The target was a bacterial cyclophilin TM1367-like domain-containing protein: MRKIVIRAGGVSIRAKLLDTPTAERIWAALPIEAAARTWGEEVYFDAPVSSAAEPDARVVVKPGDIAFWPDGDAIAIGFGPTPLSRTRGEIRLAGPSNVWAKALDDVRQLKCVHPGVAISIQEDG

The starting binder was a nanobody, numbered sequentially along its chain: QLQLVESGGGLVQAGGSMRLSCAASRNIDLVLMGWHRQAPGKQRELVAKIFLGYPSYADSVKGRFTISRDNTKNTVYLQMNSLKVEDTAVYYCAAFDTEESKKYWGQGTQVTVSS

Computed backbone of the complex, before any changes:
């Protein structure tokens, strides 16, 4: 089971990779460095990969889902409502996205992350 | 339905500058806007994109090209400086409307950089 750590400023989120084509491409591109962007209760950032939308791509995700947005070539981590959310409990991403990893830590810690904060993704152990 | 119209292309000497415009037929606040290009015999490639005021660039154009937007005119621009012969291509405006989950393309504008 492959694990990663995502660092955003003082926040660290460990995650386990799913067995998907998107996960394989992101794993092959590690380590990744980027700058945080925010959109409501979502942190997203550019990823140095491209991947087609997978058959189970979805716009609405659950807390702990770590997604890749093919149309924007970006990794997205939602932890609450975004400007597209239809209810307070809904995490709605910018478009159909491939969930490629599951967080092992509480992603609501990302609430303190501001635009421009350095992001890194590295293998975990 | 979102319509995109590019303008500003043409002939320019290497080292010169050119500004492309892409006018959208409606509000683009929640639209991922971008510029792609296709050189003869090559695949279409992303040049620059902008969503929520966050620009991103292909490595080949970083430091030379700047994407920007004017929300009052529903228009996205590509400022191209220090142009190279390798930048010769048809440049296409692209949009991904996040509310519709739908892509739109312009008809393209030719940029030719001469040595």
């Amino acid at each position: 089971m492959r694990k990663i750590v995502i660092r955003a400023g003082g926040v660290s989120i460990r995650a386990k990779l799913l067995d998907t084509p998107t996960a394989e491409r992101i794993w092959a591109a590690l380590p990744i460095e980027a700058a945080a962007r925010t959109w409501g209760e979502e942190v997203y950032f550019d990823a140095p990969v491209s991947s087609a939308a997978e058959p189970d791509a979805r716009v609405v995700v659950k807390p702990g889902d770590i997604a890749f947005w093919p149309d924007g070539d970006a990794i997205a981590i939602g932890f609450g409502p975004t400007p597209l959310s239809r209810t307070r409990g809904e995490i709605r991403l910018a478009g159909p996205s491939n969930v490629w990893a599951k967080a092992l830590d509480d992603v609501r810690q990302l609430k303190c992350v501001h635009p421009g904060v350095a992001i890194s993704i590295q293998e975990d152990g | 339905q979102l319509q995109l119209v590019e303008s500003g292309g043409g002939l320019v000497q290497a080292g010169g500058s050119m500004r492309l415009s892409c006018a959208a037929s409606r509000n683009i606040d929640l639209v991922l806007m971008g510029w792609h290009r296709q050189a003869p015999g090559k695949q279409r490639e992303l040049v620059a994109k902008i969503f929520l005021g966050y620009p991103s660039y292909a490595d080949s154009v970083k430091g030379r090209f700047t994407i920007s937007r004017d929300n009052t005119k529903n228009t996205v621009y590509l400022q191209m400086n220090s142009l190279k012969v390798e930048d010769t291509a048809v440049y296409y405006c692209a949009a991904f409307d996040t509310e519709e989950s739908k892509k739109y393309w312009g008809q393209g504008t030719q940029v030719t950089v001469s040595s």

All structures and binding outcomes here were computed, and none was measured in an experiment.

The first design changed the binder's Leu30 to Trp in CDR1 and Pro55 to Asp in CDR2, and it ranked worse than the starting sequence. Leu30 had only grazed the target's Trp39 and Leu84, while the backbone of Pro55 had hydrogen-bonded to the target's Arg37. The variant had no reliable placement on the target. Either the bulky indole or the loss of proline's rigidity could have been responsible.

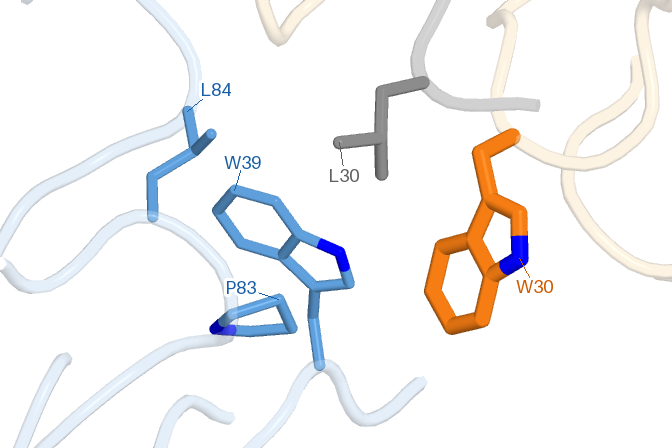
Leu30 to Trp is shown near Trp39, Pro83 and Leu84 of the target, with the old side chain gray, the new one orange and target residues blue. Only one of the repeated predictions is pictured each time, with dashes for its possible hydrogen bonds; the description keeps to bonds found in a majority of the models.

Changing the binder's Leu32 to His in CDR1 was predicted to weaken binding. The leucine had rested against the target's Trp69, and the histidine's contacts could not be assigned with confidence. A polar imidazole was probably a poorer partner for that aromatic surface than a hydrocarbon side chain.

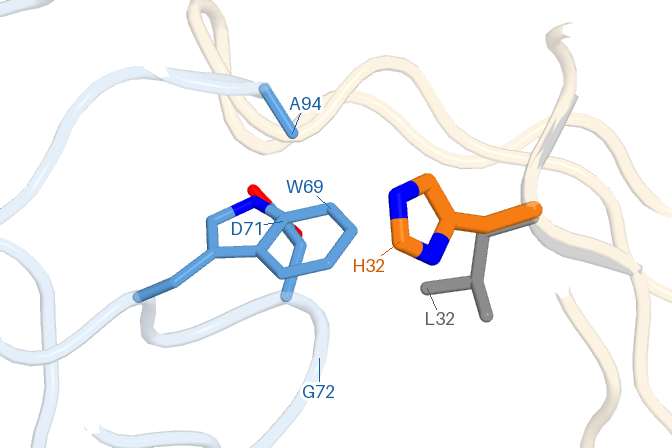
Leu32 to His is overlaid on the earlier pose beside the target's Trp69 and Asp71.

The next design combined Phe51 to Tyr with Tyr54 to Glu, both in CDR2, and scored below the starting sequence. Phe51 had packed against the target's Trp39, Trp69 and Ala94. Tyr54 had lain against the target's Arg37 and Tyr44 and hydrogen-bonded to the backbone of its Thr38. No dependable pose emerged, and either a hydroxyl among nonpolar neighbors or the loss of the ring at position 54 may have been costly.

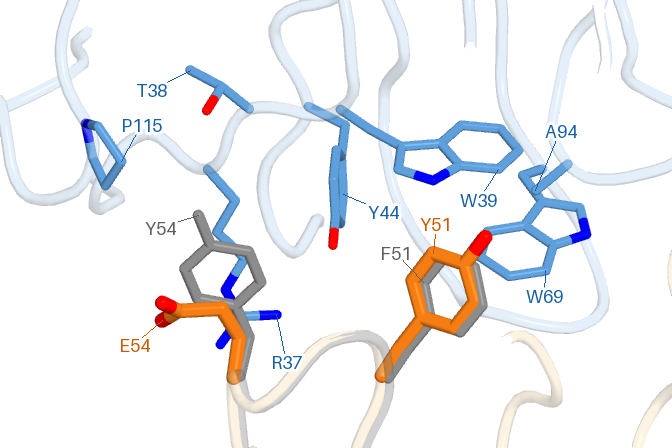
Phe51 to Tyr and Tyr54 to Glu are overlaid on the earlier pose with the target's Arg37, Trp39, Tyr44 and Trp69.

Together, Leu30 to Pro and Leu52 to Trp in the binder were predicted to be harmful. Leu52, in CDR2, had packed against the target's Trp39, which Leu30 touched lightly. The new arrangement was uncertain. Proline might have distorted CDR1, or tryptophan might have been too large for the space beside the target's own indole.

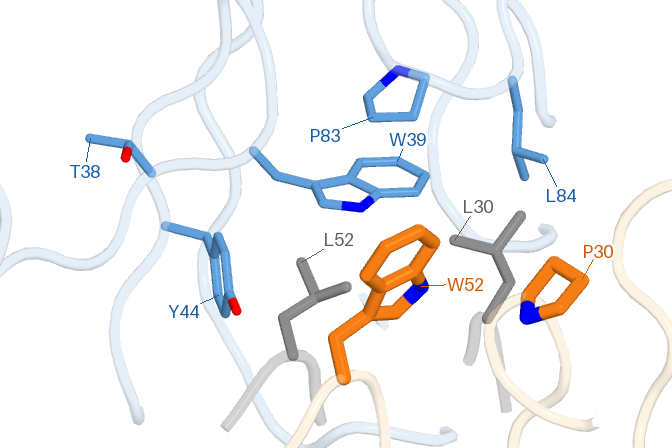
Leu52 to Trp and Leu30 to Pro appear with the target's Trp39, Tyr44 and Leu84.

A design with Phe96 to Tyr and Glu100 to Asp, both in CDR3, ranked far better and became the parent sequence for further changes. Phe96 had contacted the target's Trp69, Asp71 and Gly95, whereas Tyr96 packed against Asp71 alone. Glu100 had lacked a steady partner, and Asp100 just brushed the target's Pro96.

The whole binder also shifted. Its Leu30 now packed against the target's Pro83 and Leu84, and its Lys49 moved a hydrogen bond from the backbone of the target's Gly72 to that of Asp71. The binder's Pro55 and Ser56 lost their hydrogen bonds to the target's Arg37. A more polar ring may have suited the neighborhood of that aspartate, but the gain could also have come from the new seating, and neither change could be credited separately.

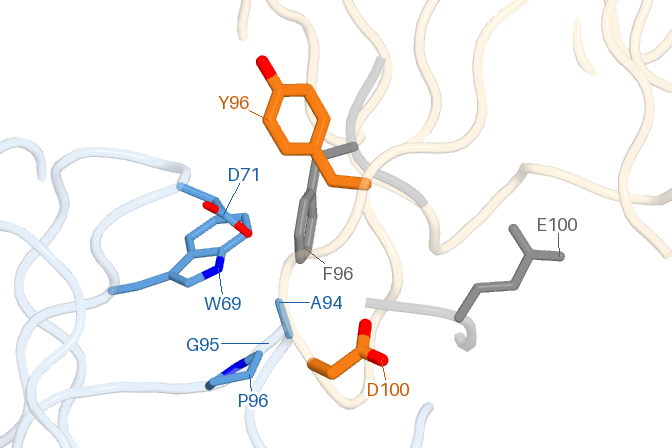
Phe96 to Tyr and Glu100 to Asp are shown with the target's Trp69, Asp71, Gly95 and Pro96.

Pairing Phe51 to Leu in CDR2 with Thr98 to Leu in CDR3 was predicted to weaken binding greatly. In the parent sequence, Phe51 sat among the target's Trp39, Tyr44, Trp69 and Ala94, and Thr98 met the target's Leu84. The variant could not be placed reliably. Leucine offered no flat ring at one site and added bulk at the other, and either could have mattered.

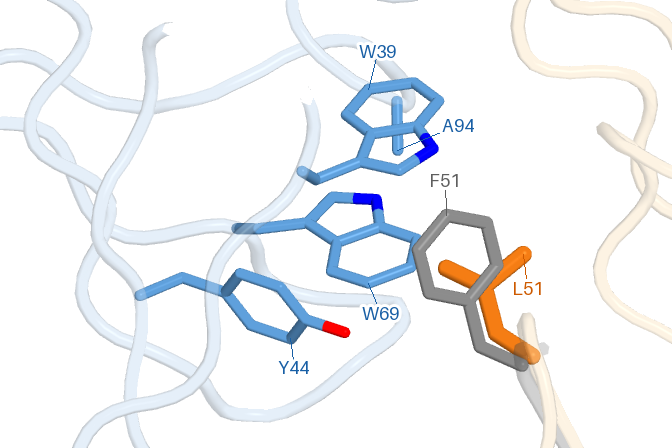
Phe51 to Leu is overlaid on the earlier pose among the target's Trp39, Tyr44, Trp69 and Ala94.

The single change Val31 to Ile in CDR1 was predicted to strengthen binding, and it joined Tyr96 and Asp100 in the parent sequence. Neither valine nor isoleucine made steady contact with the target, so the contacts did not explain the gain. The extra carbon may have helped support the loop between the binder's Leu30 and Leu32.

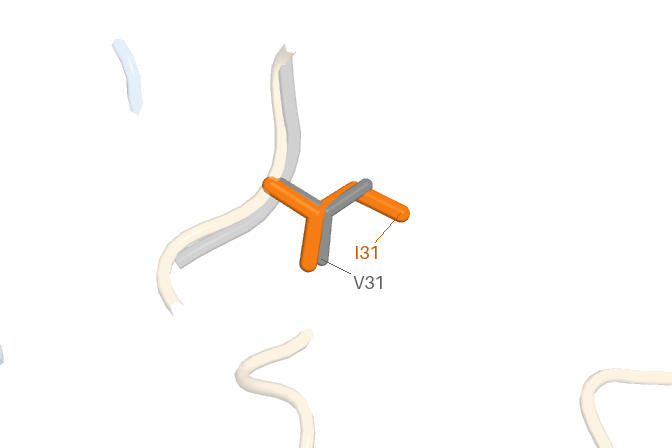
Val31 to Ile is shown with no target residue close enough to be drawn.

With the binder changes Phe51 to Leu and Ser101 to Met, the next design scored far below the new parent sequence. Ser101, in CDR3, had only skimmed the target's Ala53 and Pro96, and the new contacts were unresolved. Removing the phenyl ring from the target's aromatic cluster seemed the likelier cause, although a long methionine could also have interfered.

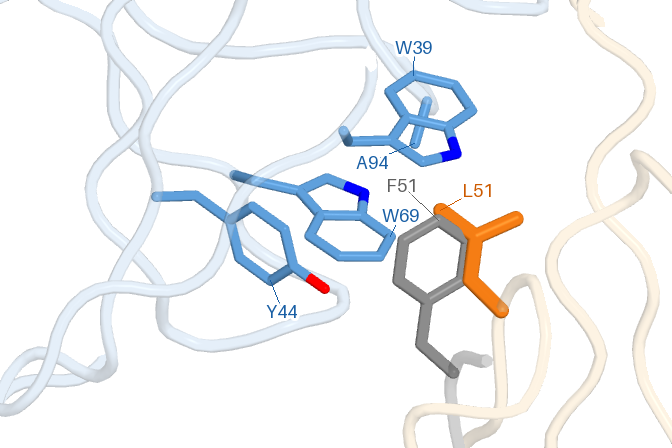
Phe51 to Leu appears with the target's Trp39, Tyr44, Trp69 and Ala94.

The binder pair Phe51 to Leu and Thr98 to Leu was then tried with Ile31 present, and it ranked far worse. The original residues had engaged the target's aromatic cluster and Leu84, respectively, and no trustworthy pose replaced that arrangement. Ile31 evidently did not make the pair tolerable.

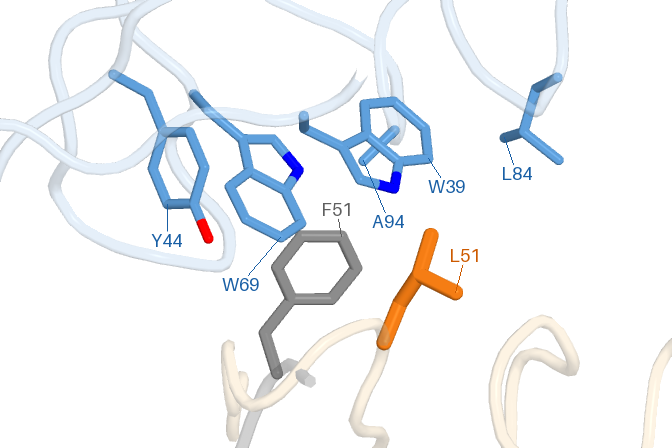
Phe51 to Leu is drawn with the target's Trp39, Tyr44, Trp69 and Leu84.

Asp29 to Ile in CDR1, combined with Thr98 to Leu in CDR3, was predicted to be very harmful. Asp29 had held no lasting contact, while Thr98 had packed against the target's Leu84. The variant's position was uncertain. Because the binder kept Phe51, this result raised suspicion about position 98, though an indirect effect on CDR1 remained possible.

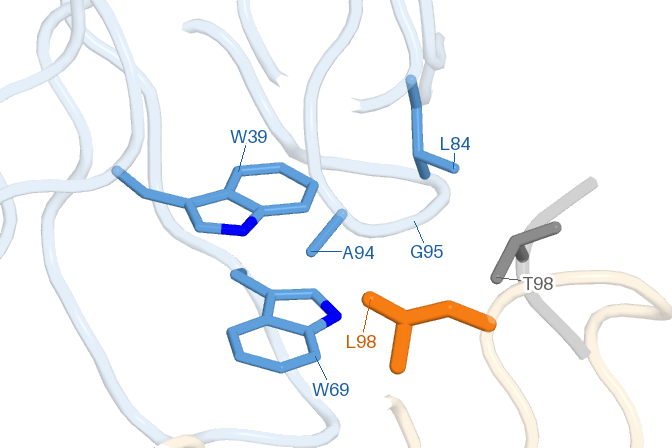
Thr98 to Leu is shown near the target's Leu84, Ala94 and Gly95.

Another design changed the binder's Phe51 to Leu and returned Asp100 to Glu. It scored far below the parent sequence. Asp100 had made only glancing contact with the target's Asp71 and Pro96, in contrast to the extensive packing of Phe51. With two changes and no credible pose, the result could not show whether the shorter acidic side chain mattered.

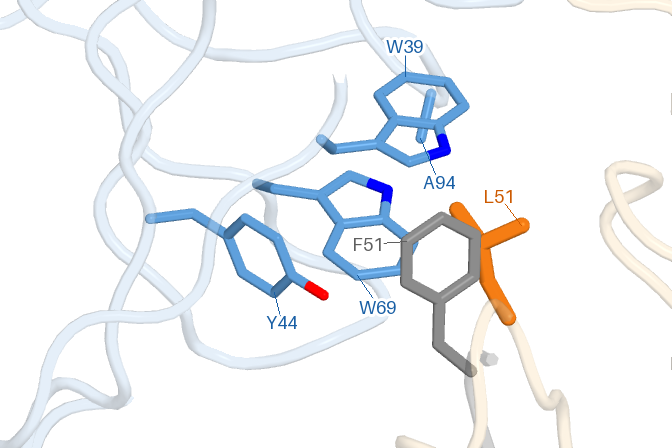
The target's Trp39, Tyr44, Trp69 and Ala94 are drawn around Phe51 to Leu.

Changing the binder's Tyr54 to Phe along with Thr98 to Leu was predicted to weaken binding sharply. Tyr54 had leaned on the target's Arg37 and Tyr44, and Thr98 on its Leu84, but their replacements could not be located confidently. Each change removed a hydroxyl, so lost polarity at either site was a possible cause.

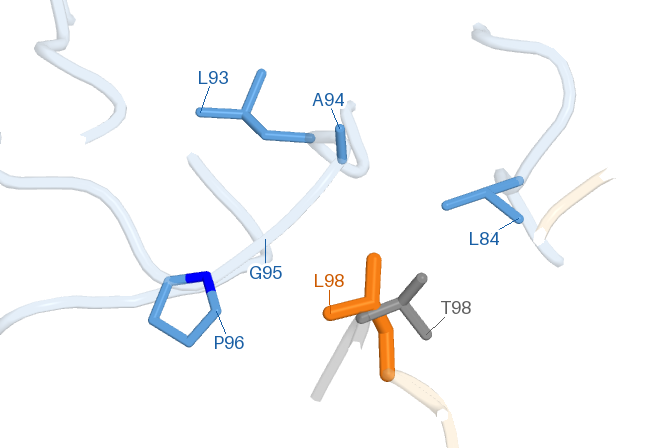
Thr98 to Leu appears beside the target's Leu84, Leu93 and Ala94.

On its own, Glu99 to Leu in CDR3 ranked far worse than the parent sequence. The glutamate had formed salt bridges with the target's Arg86 and Arg92, and the variant had no well-defined pose. An uncharged leucine cannot pair with arginines in this way, which suggested that charge complementarity helped anchor CDR3.

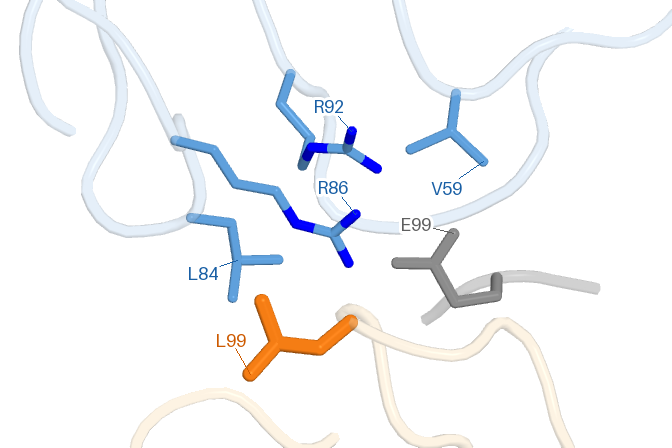
Glu99 to Leu is overlaid on the earlier pose near the target's Arg86 and Arg92.

The binder changes Tyr54 to Phe and Ser101 to Met were together predicted to be strongly harmful. Tyr54 had packed against the target's Arg37 and Tyr44, whereas Ser101 lay at the fringe of the interface. No reliable new contacts were available to distinguish a missing tyrosine hydroxyl from added methionine bulk.

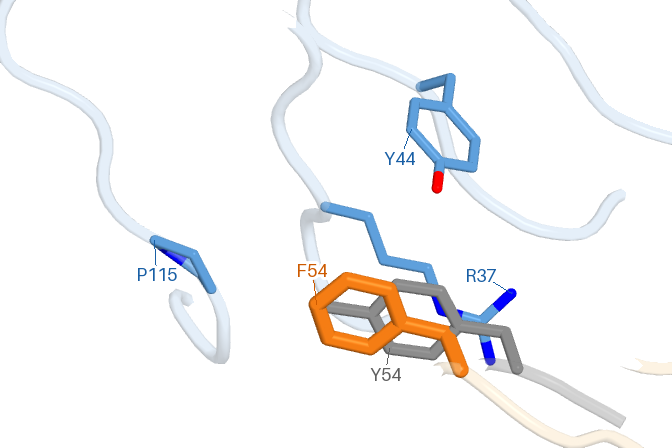
Tyr54 to Phe is shown with the target's Arg37, Tyr44 and Pro115.

Made alone, the binder change Tyr54 to Phe scored far below the parent sequence. Phenylalanine retained the ring that had met the target's Arg37 and Tyr44, yet the binder could no longer be placed with confidence. This isolated the hydroxyl as important to the prediction. It may have suited the polar surroundings of the arginine, but the parent sequence showed no steady hydrogen bond from it to the target, so the contacts did not fully explain the loss.

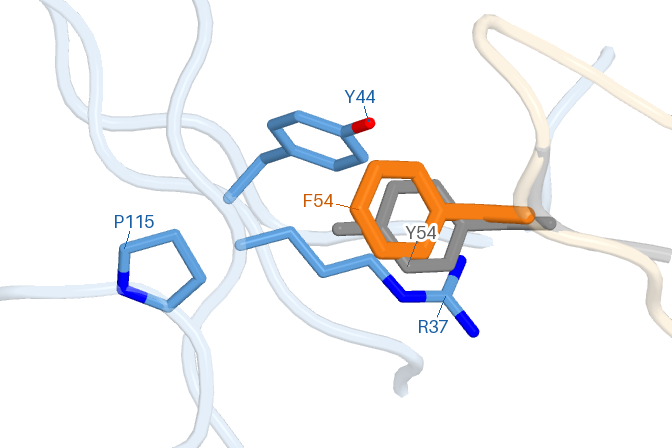
The target's Arg37, Tyr44 and Pro115 are drawn beside Tyr54 to Phe.

Thr98 to Leu, as the binder's only change, was predicted to weaken binding greatly. Threonine had fitted against the target's Leu84, and leucine yielded no convincing pose despite being more hydrophobic. The site probably favored threonine's small size, branching or hydroxyl. This change was enough to account for the losses in the pairs that contained it, without clearing its partners.

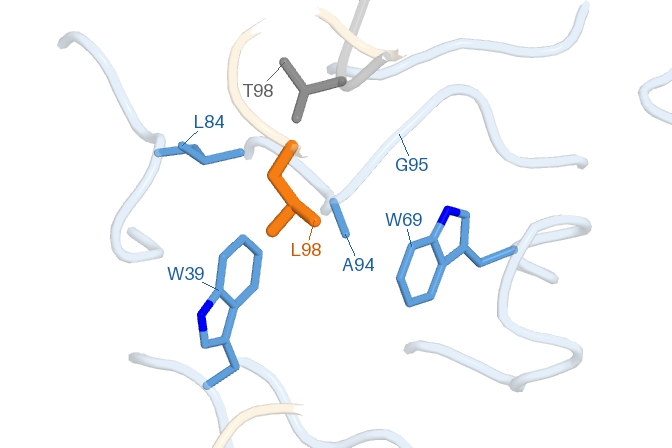
Thr98 to Leu is drawn with the target's Trp39, Trp69, Leu84 and Ala94.

A binder carrying just Phe51 to Leu ranked far worse than the parent sequence. The phenyl ring had contacted the target's Trp39, Tyr44, Trp69 and Ala94, while the leucine variant's placement was uncertain. Hydrophobicity alone therefore seemed insufficient, probably because a broad, flat ring fitted these aromatic neighbors better than a smaller branched chain.

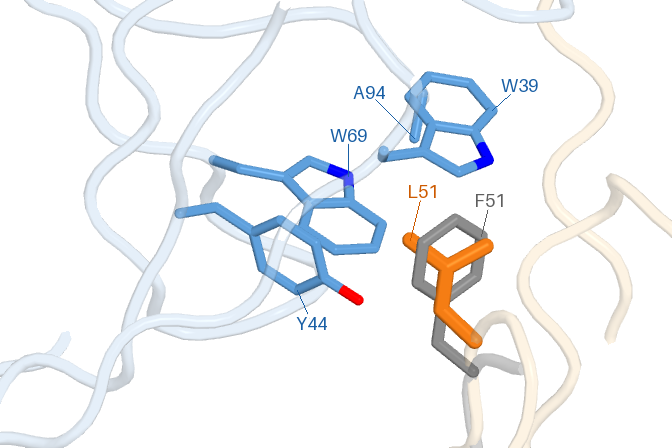
Phe51 to Leu is shown amid the target's Trp39, Tyr44, Trp69 and Ala94.

The best design overall carried Val31 to Ile, Phe96 to Tyr and Glu100 to Asp, and it ranked far better than the start, with a confidently modeled interface: QLQLVESGGGLVQAGGSMRLSCAASRNIDLILMGWHRQAPGKQRELVAKIFLGYPSYADSVKGRFTISRDNTKNTVYLQMNSLKVEDTAVYYCAAYDTEDSKKYWGQGTQVTVSS

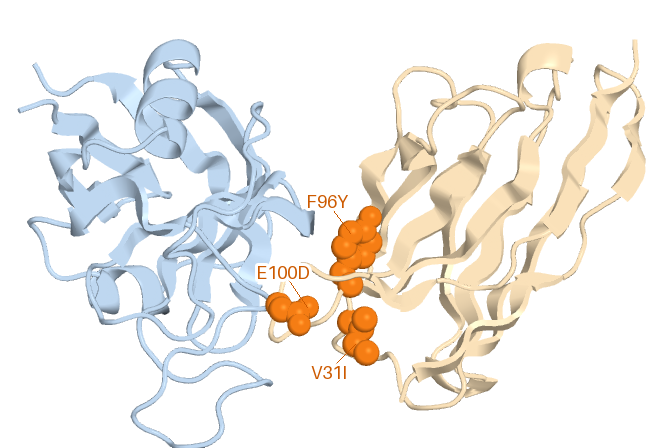
The final complex is shown with the target pale blue, the binder pale orange and the side chains that differ from the start as orange spheres.

Against this target, the predictions favored a binder with Phe51 in the cluster formed by the target's Trp39, Tyr44 and Trp69, and Tyr54, hydroxyl included, against the target's Arg37 and Tyr44. In CDR3 they favored a compact Thr98 beside the target's Leu84 and a negatively charged Glu99 facing its Arg86 and Arg92. The binder's Tyr96, packed against the target's Asp71, was favored jointly with Asp100, while Ile31 appeared to help indirectly. Binder leucines at positions 30, 32 and 52 supplied nonpolar packing, and Lys49, which was never varied, bonded to the backbone of the target's Asp71 and formed a salt bridge with its Asp73.

The changes the predictions most clearly disfavored in the binder were leucine at position 51, 98 or 99 and phenylalanine at 54, along with histidine at 32 in the starting sequence. At these positions, they rewarded matching shape, polarity and charge over simply adding hydrophobic surface.